A binder to this site on the WYL domain-containing protein from Bacteroidales has to deal with exposed strands and loops where arginine, lysine and glutamate lie among aromatic and aliphatic side chains. The problem is to cover the greasy surface without stripping water from polar groups and leaving them unpaired. None of these nanobodies was made or assayed; structures and outcomes alike were computed.

Target: MPLRRIVIKCTGEQPQYLRALPLHYSQEETEQHDGWSLFGYYLAPTNEFYRKILAPREFMEIVSPEEVRQEYAAILEKMLGQHR

Starting nanobody: QVQLVESGGGLVQAGGSLRLSCAASGSIFSLYTLGWYRQAPGKERELVAAILPRGIAVYADSVKGRFTISRDNAKNTVYLQMNSLKPEDTAVYYCNFIGGRLGSGGKLEADYWGKGTPVTVSS

Folding the sequences together gives this model.
Amino acid sequence: MPLRRIVIKCTGEQPQYLRALPLHYSQEETEQHDGWSLFGYYLAPTNEFYRKILAPREFMEIVSPEEVRQEYAAILEKMLGQHR
Amino acid sequence: QVQLVESGGGLVQAGGSLRLSCAASGSIFSLYTLGWYRQAPGKERELVAAILPRGIAVYADSVKGRFTISRDNAKNTVYLQMNSLKPEDTAVYYCNFIGGRLGSGGKLEADYWGKGTPVTVSS
Repeated sequence: MPLRRIVIKCTGEQPQYLRALPLHYSQEETEQHDGWSLFGYYLAPTNEFYRKILAPREFMEIVSPEEVRQEYAAILEKMLGQHR
Repeated sequence: QVQLVESGGGLVQAGGSLRLSCAASGSIFSLYTLGWYRQAPGKERELVAAILPRGIAVYADSVKGRFTISRDNAKNTVYLQMNSLKPEDTAVYYCNFIGGRLGSGGKLEADYWGKGTPVTVSS
């Protein structure tokens, strides 16, 4: 998959953790709100990247691009199916 | 509303170099990430390089080591130095604002695109 700008919505304590230890050297917090923030990244998404997004469970959401969001959603759907 | 004008494209032989420029107007340039994109006929537009407000540059693998993105905040201008050009680099090149630091309003890339600057690399 090519180089993309990836936007992640973070809730709970995740914005605090990301500010202390960025996931990638291109990390930029682009919006800060009460209870949630948006972070931008410039990278080609790999399984390593998806693993990092998965670890905080529901407290991180891929917002865009739609292609990356849907690829991650497919991973989550398969995992959900394995636990039914 | 932001406005961007690309320039510096042209016809060049493989192995040659070009330097693209992107002039911005009416904006707070220094707070935004800027990117260079390209679109070849029949292909989707792709991001080839981006430069963050702090000056960190990122590159697509296809251009890493050959292209260099830079910015001049005093002139509200971003550049793309393209070296060792290949026929595969043939495309219309576009610049755009992508995202900003906290305090910029968090604006994302709008649906607006300029005319771009065409680059043709002959074999």

Numbering runs sequentially along each chain, not by an antibody scheme, and all mutations are in the binder.

## Candidate 1: T33N, V58I

T33 in CDR1 lay against the target's Y42, and V58 in CDR2 against its Y25 and Y42. In the prediction, the double mutant seemed to bind less strongly than the starting design. No reliable pose emerged; either mutation may have upset the fit around Y42.

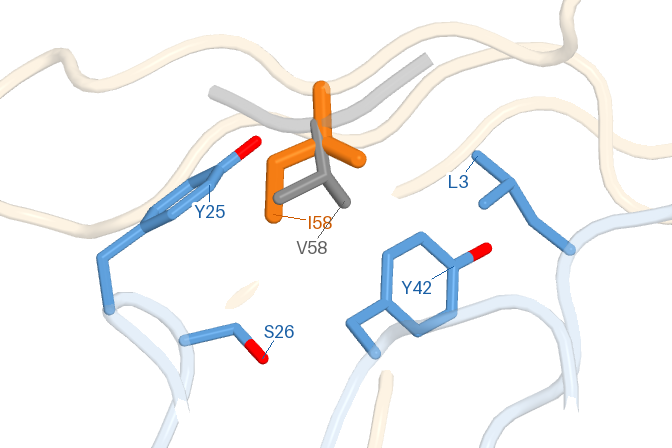
V58I, old side chain gray and new orange, with target L3, Y25, S26 and Y42 in blue. These views use one predicted model apiece and draw its polar contacts as dashes; the text counts only contacts that most of the models share.

## Candidate 2: T33W, I98V, R101Y

T33 touched the target's Y42; in CDR3, I98 rested on its R5 and Y42, and R101 grazed its E28 and E29. Were the binder to take on all three mutations, the expected result would be weaker binding. The variant could not be placed confidently. Tryptophan may have been too bulky, but its effect was not isolated.

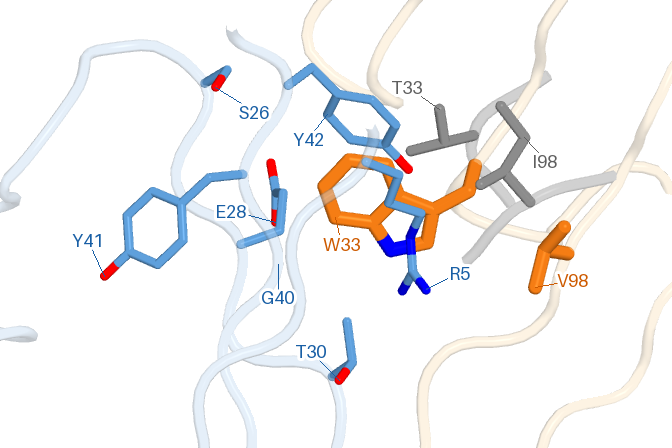
T33W and I98V overlaid on the earlier pose, near target R5, E28 and Y42.

## Candidate 3: I28T

I28 in CDR1 had no lasting contact with the target. The model flagged I28T as probably indistinguishable from the current lead. Threonine found no partner either, and although the binder's L102 picked up packing against target E29, the mutation was dropped.

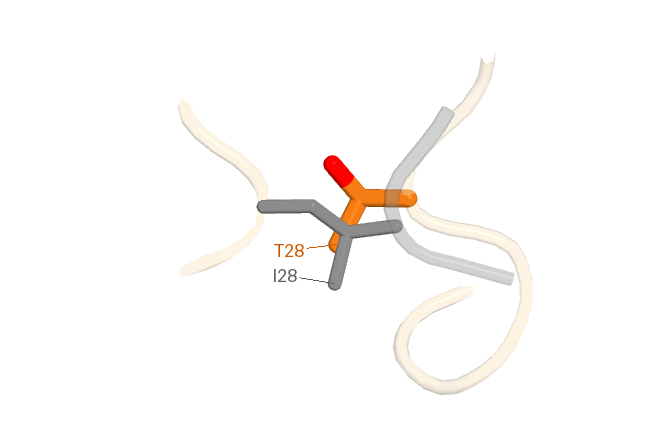
I28T, with no target residue close enough to draw.

## Candidate 4: A50G

A50 in CDR2 just brushed the target's Y42. Given A50G, the model expected diminished binding and offered no dependable pose. So light a contact hardly explained the loss; glycine may have loosened the local backbone in this sequence.

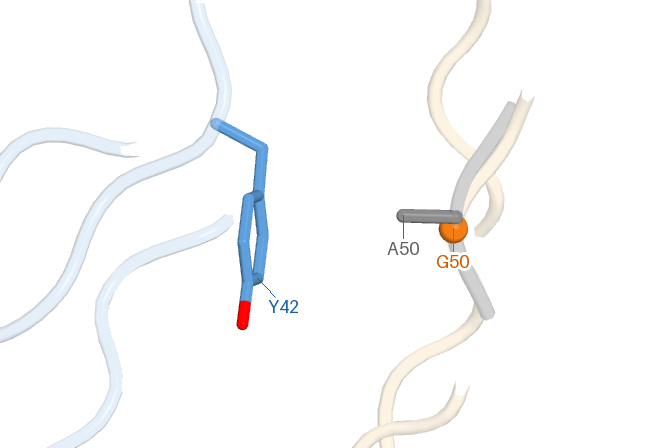
A50G beside target Y42.

## Candidate 5: P53V, G100N, A110P

P53 in CDR2 skimmed the target's E28 and G100 in CDR3 its T30, while A110 had no steady contact. The triple mutant seemed, as modelled, to bind more strongly, and became the current lead.

V53 made a backbone hydrogen bond to target E28. N100 hydrogen-bonded to the target's R5 and Y42, packed against V7 and T30, and bonded to T30 through its backbone. P110 stayed unengaged. Elsewhere, the binder's T33 gained a hydrogen bond to target E28, and its R54 bonded to the target backbone at Y25 and Q27. This wider polar network probably helped, though no single mutation could be credited.

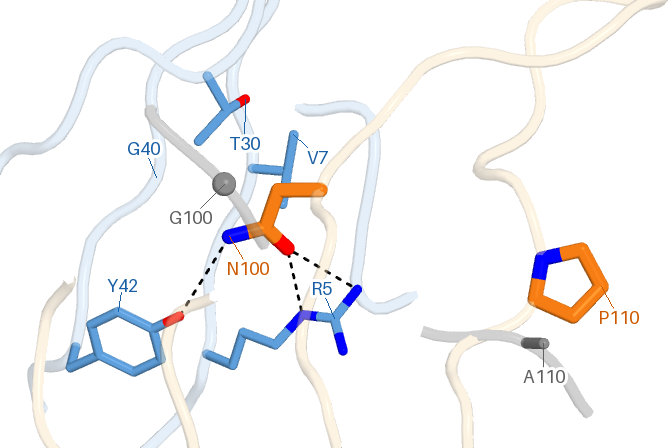
G100N and A110P, the old binder overlaid on the new pose, with target R5, V7, T30 and Y42.

## Candidate 6: G106D, L108F

In CDR3, G106 grazed the target's V63, and L108 covered its V7, V63 and S64. With both mutations, the predicted result was a large loss of binding, with no trustworthy pose. A carboxylate beside valine, or a rigid ring replacing leucine, could have spoiled this largely nonpolar patch.

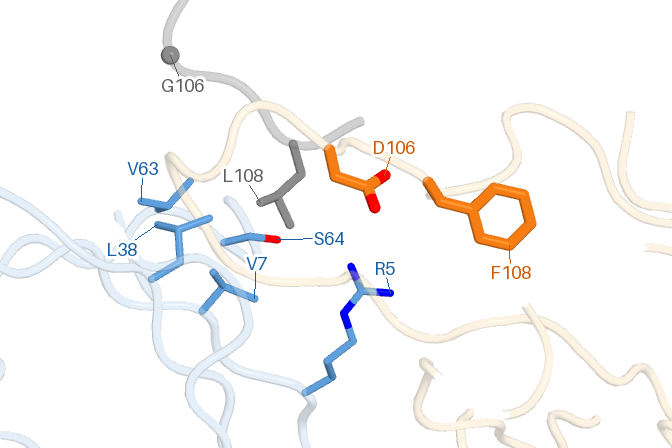
G106D and L108F overlaid on the earlier pose, near target V7, V63 and S64.

## Candidate 7: Y59E

Y59 in CDR2 made only glancing contact with the target's L3. Y59E was flagged as probably level with the current lead in predicted binding, and was not kept. Glutamate touched L3 just as lightly, suggesting a peripheral position.

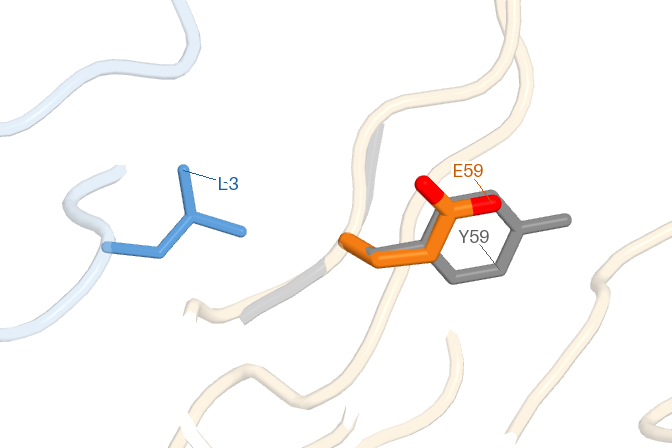
Y59E near target L3.

## Candidate 8: G106W

G106, at the fringe of the target's V63, was now mutated alone. Given tryptophan there, the model expected greatly diminished binding and could not settle the complex. Together with the aspartate variant, this suggested that the loop needed glycine's small size or backbone freedom.

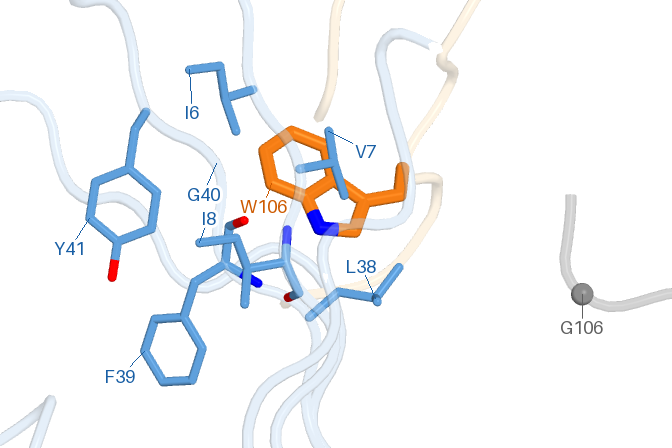
G106W overlaid on the earlier pose, near target V7, L38 and G40.

## Candidate 9: R54K, R101G

R54 hydrogen-bonded to the target backbone at Y25 and Q27, while R101 brushed target E31 and L38. The computed variant seemed to bind far less strongly, and its pose was uncertain. Lysine keeps the charge but may not bridge two carbonyls as arginine can, and glycine may have slackened CDR3.

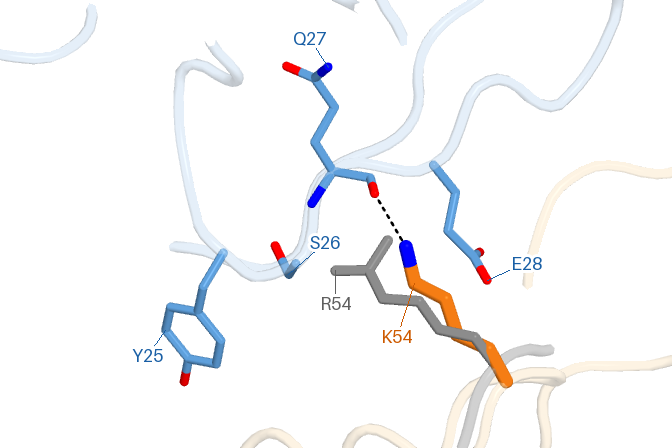
R54K beside target Y25, S26, Q27 and E28.

## Candidate 10: V53P, N100V

V53 bonded through its backbone to target E28, and N100 engaged the target's R5, V7, T30 and Y42. Were both replaced, the predicted result would be much weaker binding. There was no credible pose to inspect, but proline lacks a backbone NH and valine lacks asparagine's amide, so either could have cost hydrogen bonds.

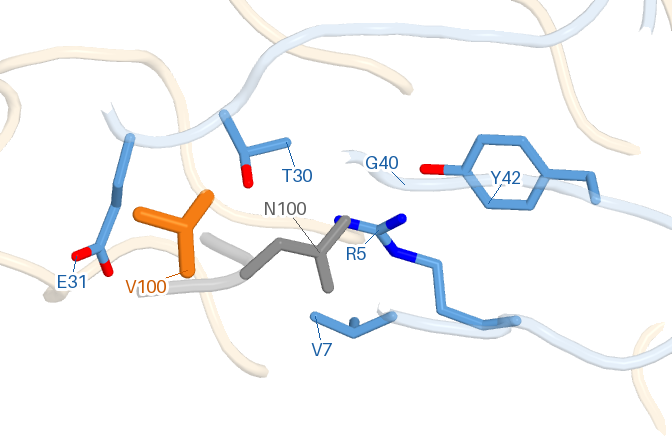
N100V among target R5, V7, T30 and Y42.

## Candidate 11: I56L, Y59D

In CDR2, I56 leaned on the target's Y25 and Y59 skimmed its L3. The model flagged the pair as probably no different from the current lead, which stayed. Both contacts persisted, and leucine apparently covered the tyrosine about as well as isoleucine.

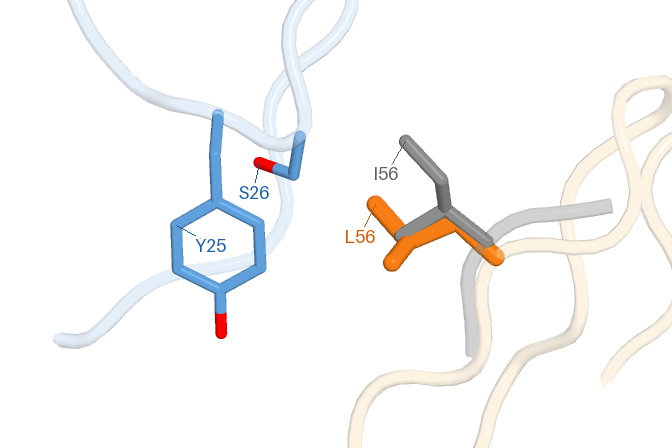
I56L beside target Y25 and S26.

## Candidate 12: T33F

T33 hydrogen-bonded to the target's E28 while resting on its Y42. Given T33F, binding was expected to fall, and the placement became unreliable. Phenylalanine adds bulk and removes the hydroxyl. Taken with the asparagine and tryptophan variants, this hinted that threonine's shape and polarity both mattered.

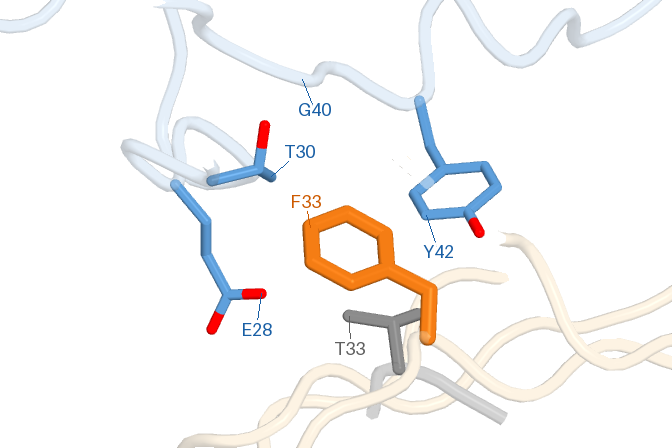
T33F near target E28, T30 and Y42.

## Candidate 13: V58T, R101K

V58 sat against the target's Y25 and Y42, and R101 lightly touched its E31 and L38. This variant seemed, by prediction, to bind much more weakly, with no well-defined pose. A hydroxyl beside the two rings may have gone unsatisfied, though the lysine could equally have been responsible.

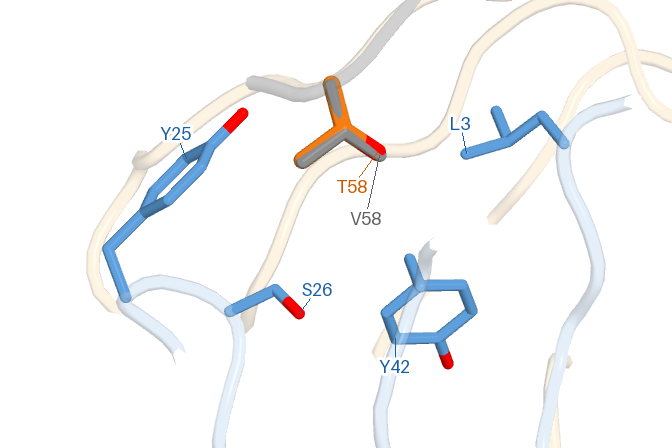
V58T overlaid on the earlier pose, near target L3, Y25 and Y42.

## Candidate 14: I98A

I98 packed against the target's R5. With alanine in its place, the predicted result was a large improvement in binding, and the variant became the current lead.

A98 still touched R5. The binder's G99 gained a backbone hydrogen bond to that arginine, and its framework L47 reached target Y42. Meanwhile N100 gave up its hydrogen bonds to target R5 and Y42 and its packing on V7. Isoleucine had probably kept the surfaces from settling together.

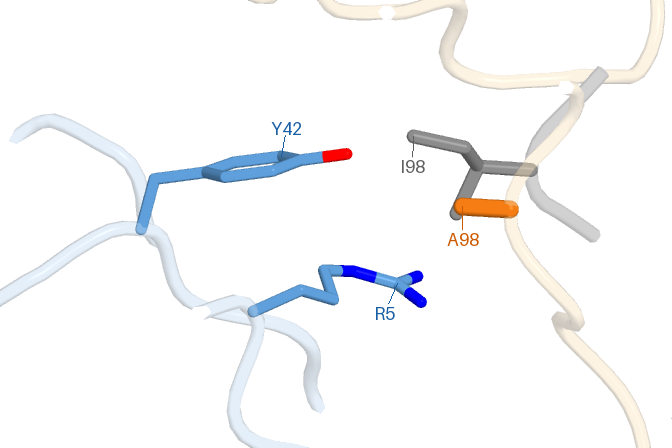
I98A beside target R5 and Y42.

## Candidate 15: L31S

L31 in CDR1 had no persistent partner on the target. L31S was flagged as probably equivalent in modelled binding, and was left behind. Serine made no steady contact either, consistent with a position outside the interface.

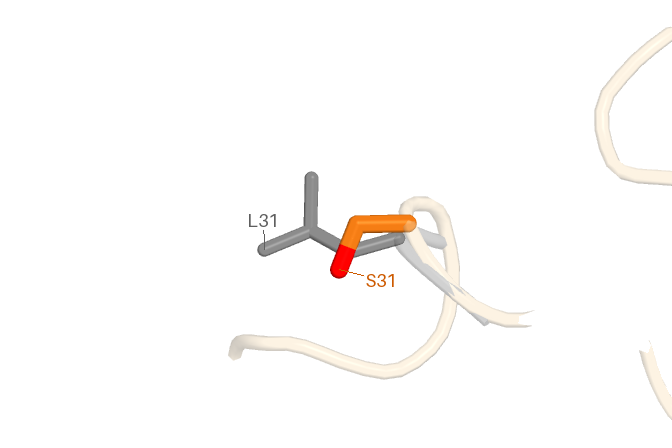
L31S, with no target residue near enough to show.

## Candidate 16: A50Y, L52F, A98N

A50 now rested on the target's Y42, L52 on its S26, E28 and Y42, and A98 on its R5. Given these three mutations, the model expected sharply diminished binding and found no convincing pose. Each enlarged a side chain already in contact, so crowding was plausible, though no one position could be blamed.

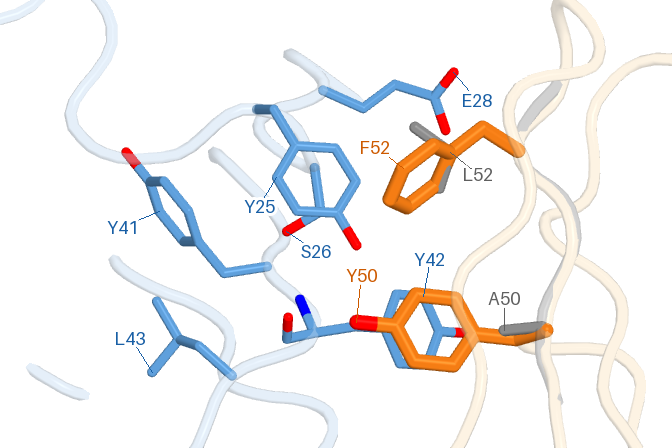
A50Y and L52F overlaid on the earlier pose, near target S26, E28 and Y42.

## Candidate 17: R101H, L102Y

R101 by now formed a salt bridge with target E31. L102 lay among the target's K9, W36, L38 and V63, its backbone bonded to E31. The modelled variant seemed to bind far less strongly than the current lead.

H101 touched target E31 and hydrogen-bonded to the backbone of T30, but the salt bridge was gone. Y102 kept the backbone bond yet lost target K9 and V63. These losses apparently outweighed a restored bond between the binder's N100 and target R5.

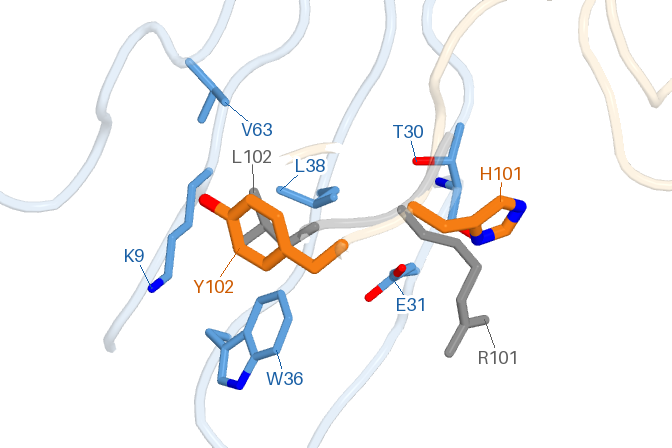
R101H and L102Y with target K9, E31, W36, L38 and V63.

## Candidate 18: N100W

N100 held the target's T30 through packing and a backbone hydrogen bond. Were the binder to take on N100W, a large loss of binding would be expected.

Tryptophan kept those contacts and added target R5, V7, G40 and Y42, while the binder's D111 gained a salt bridge to R5. However, V53 lost its packing on target E28, and L102 lost target K9 and V63. The indole probably won its contacts by unseating other parts of the binder.

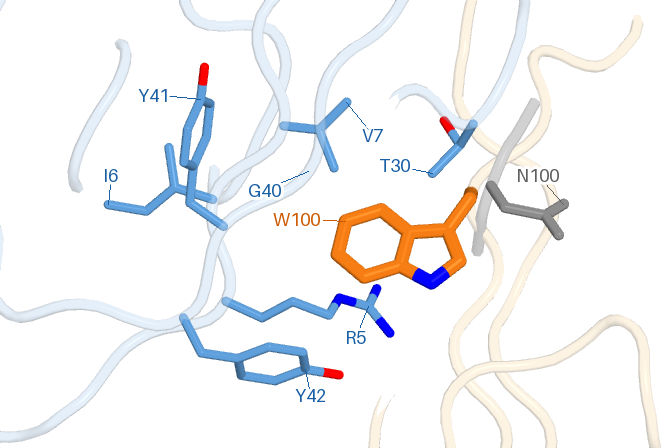
N100W among target R5, V7, T30, G40 and Y42.

## Candidate 19: I28T, A50G

I28 still had no steady contact, and A50 lay against the target's Y42. The model flagged the pair as probably tighter than the current lead, and both mutations were kept.

T28 remained unengaged and G50 only grazed Y42. The binder's L34 gained a backbone hydrogen bond to that tyrosine, its T33 reached target R5 and its L47 target R4, while its G99 lost the bond to R5. Singly, in the starting design, I28T had been neutral and A50G unfavorable. Perhaps the intervening mutations let glycine permit a closer fit, but neither change was isolated in this background.

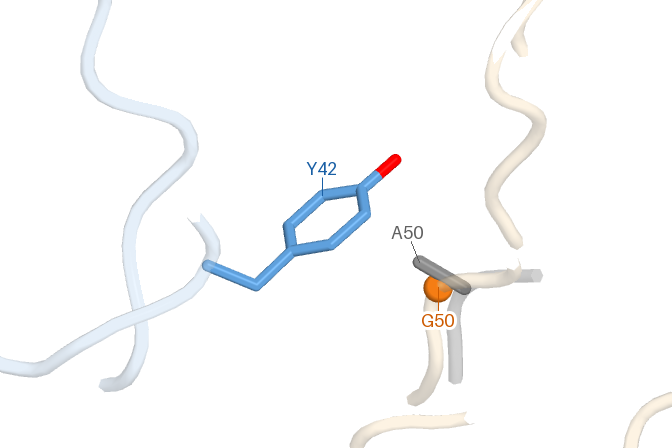
A50G next to target Y42.

## What this target wants

Candidate 19 was the best overall, with predicted binding far better than the start. It carried I28T, A50G, P53V, I98A, G100N and A110P.

Final nanobody: QVQLVESGGGLVQAGGSLRLSCAASGSTFSLYTLGWYRQAPGKERELVAGILVRGIAVYADSVKGRFTISRDNAKNTVYLQMNSLKPEDTAVYYCNFAGNRLGSGGKLEPDYWGKGTPVTVSS

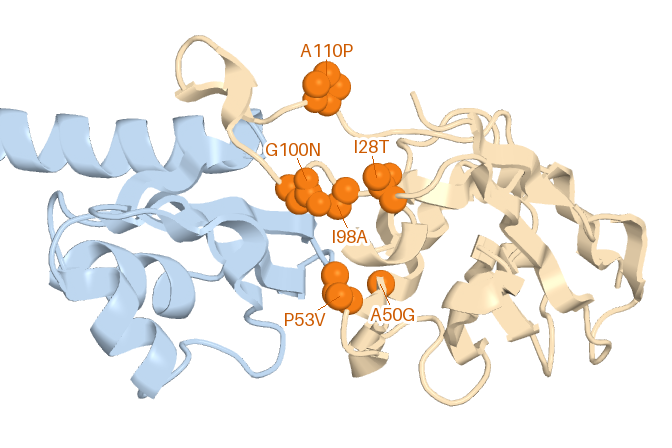
The final complex, target pale blue and binder pale orange, with mutated side chains as orange spheres.

The predictions favored modest aliphatic side chains on two patches: the binder's L47, L52, I56 and V58 around target Y25 and Y42, and its L102 and L108 over target V7, W36, L38 and V63. They also favored polar pairing along target Q27 to E31, supplied by threonine at binder position 33, arginines at 54 and 101, and the backbones of V53, N100 and L102.

Small residues were preferred at binder positions 98, 106 and 50, although glycine at 50 depended on its background. Positions 31 and 59 tolerated the changes tried. The predictions argued against giving up either arginine, restoring proline at 53 along with valine at 100, and above all adding aromatic bulk at the interface: every candidate that did so was computed to bind more weakly, even when the new ring made more contacts.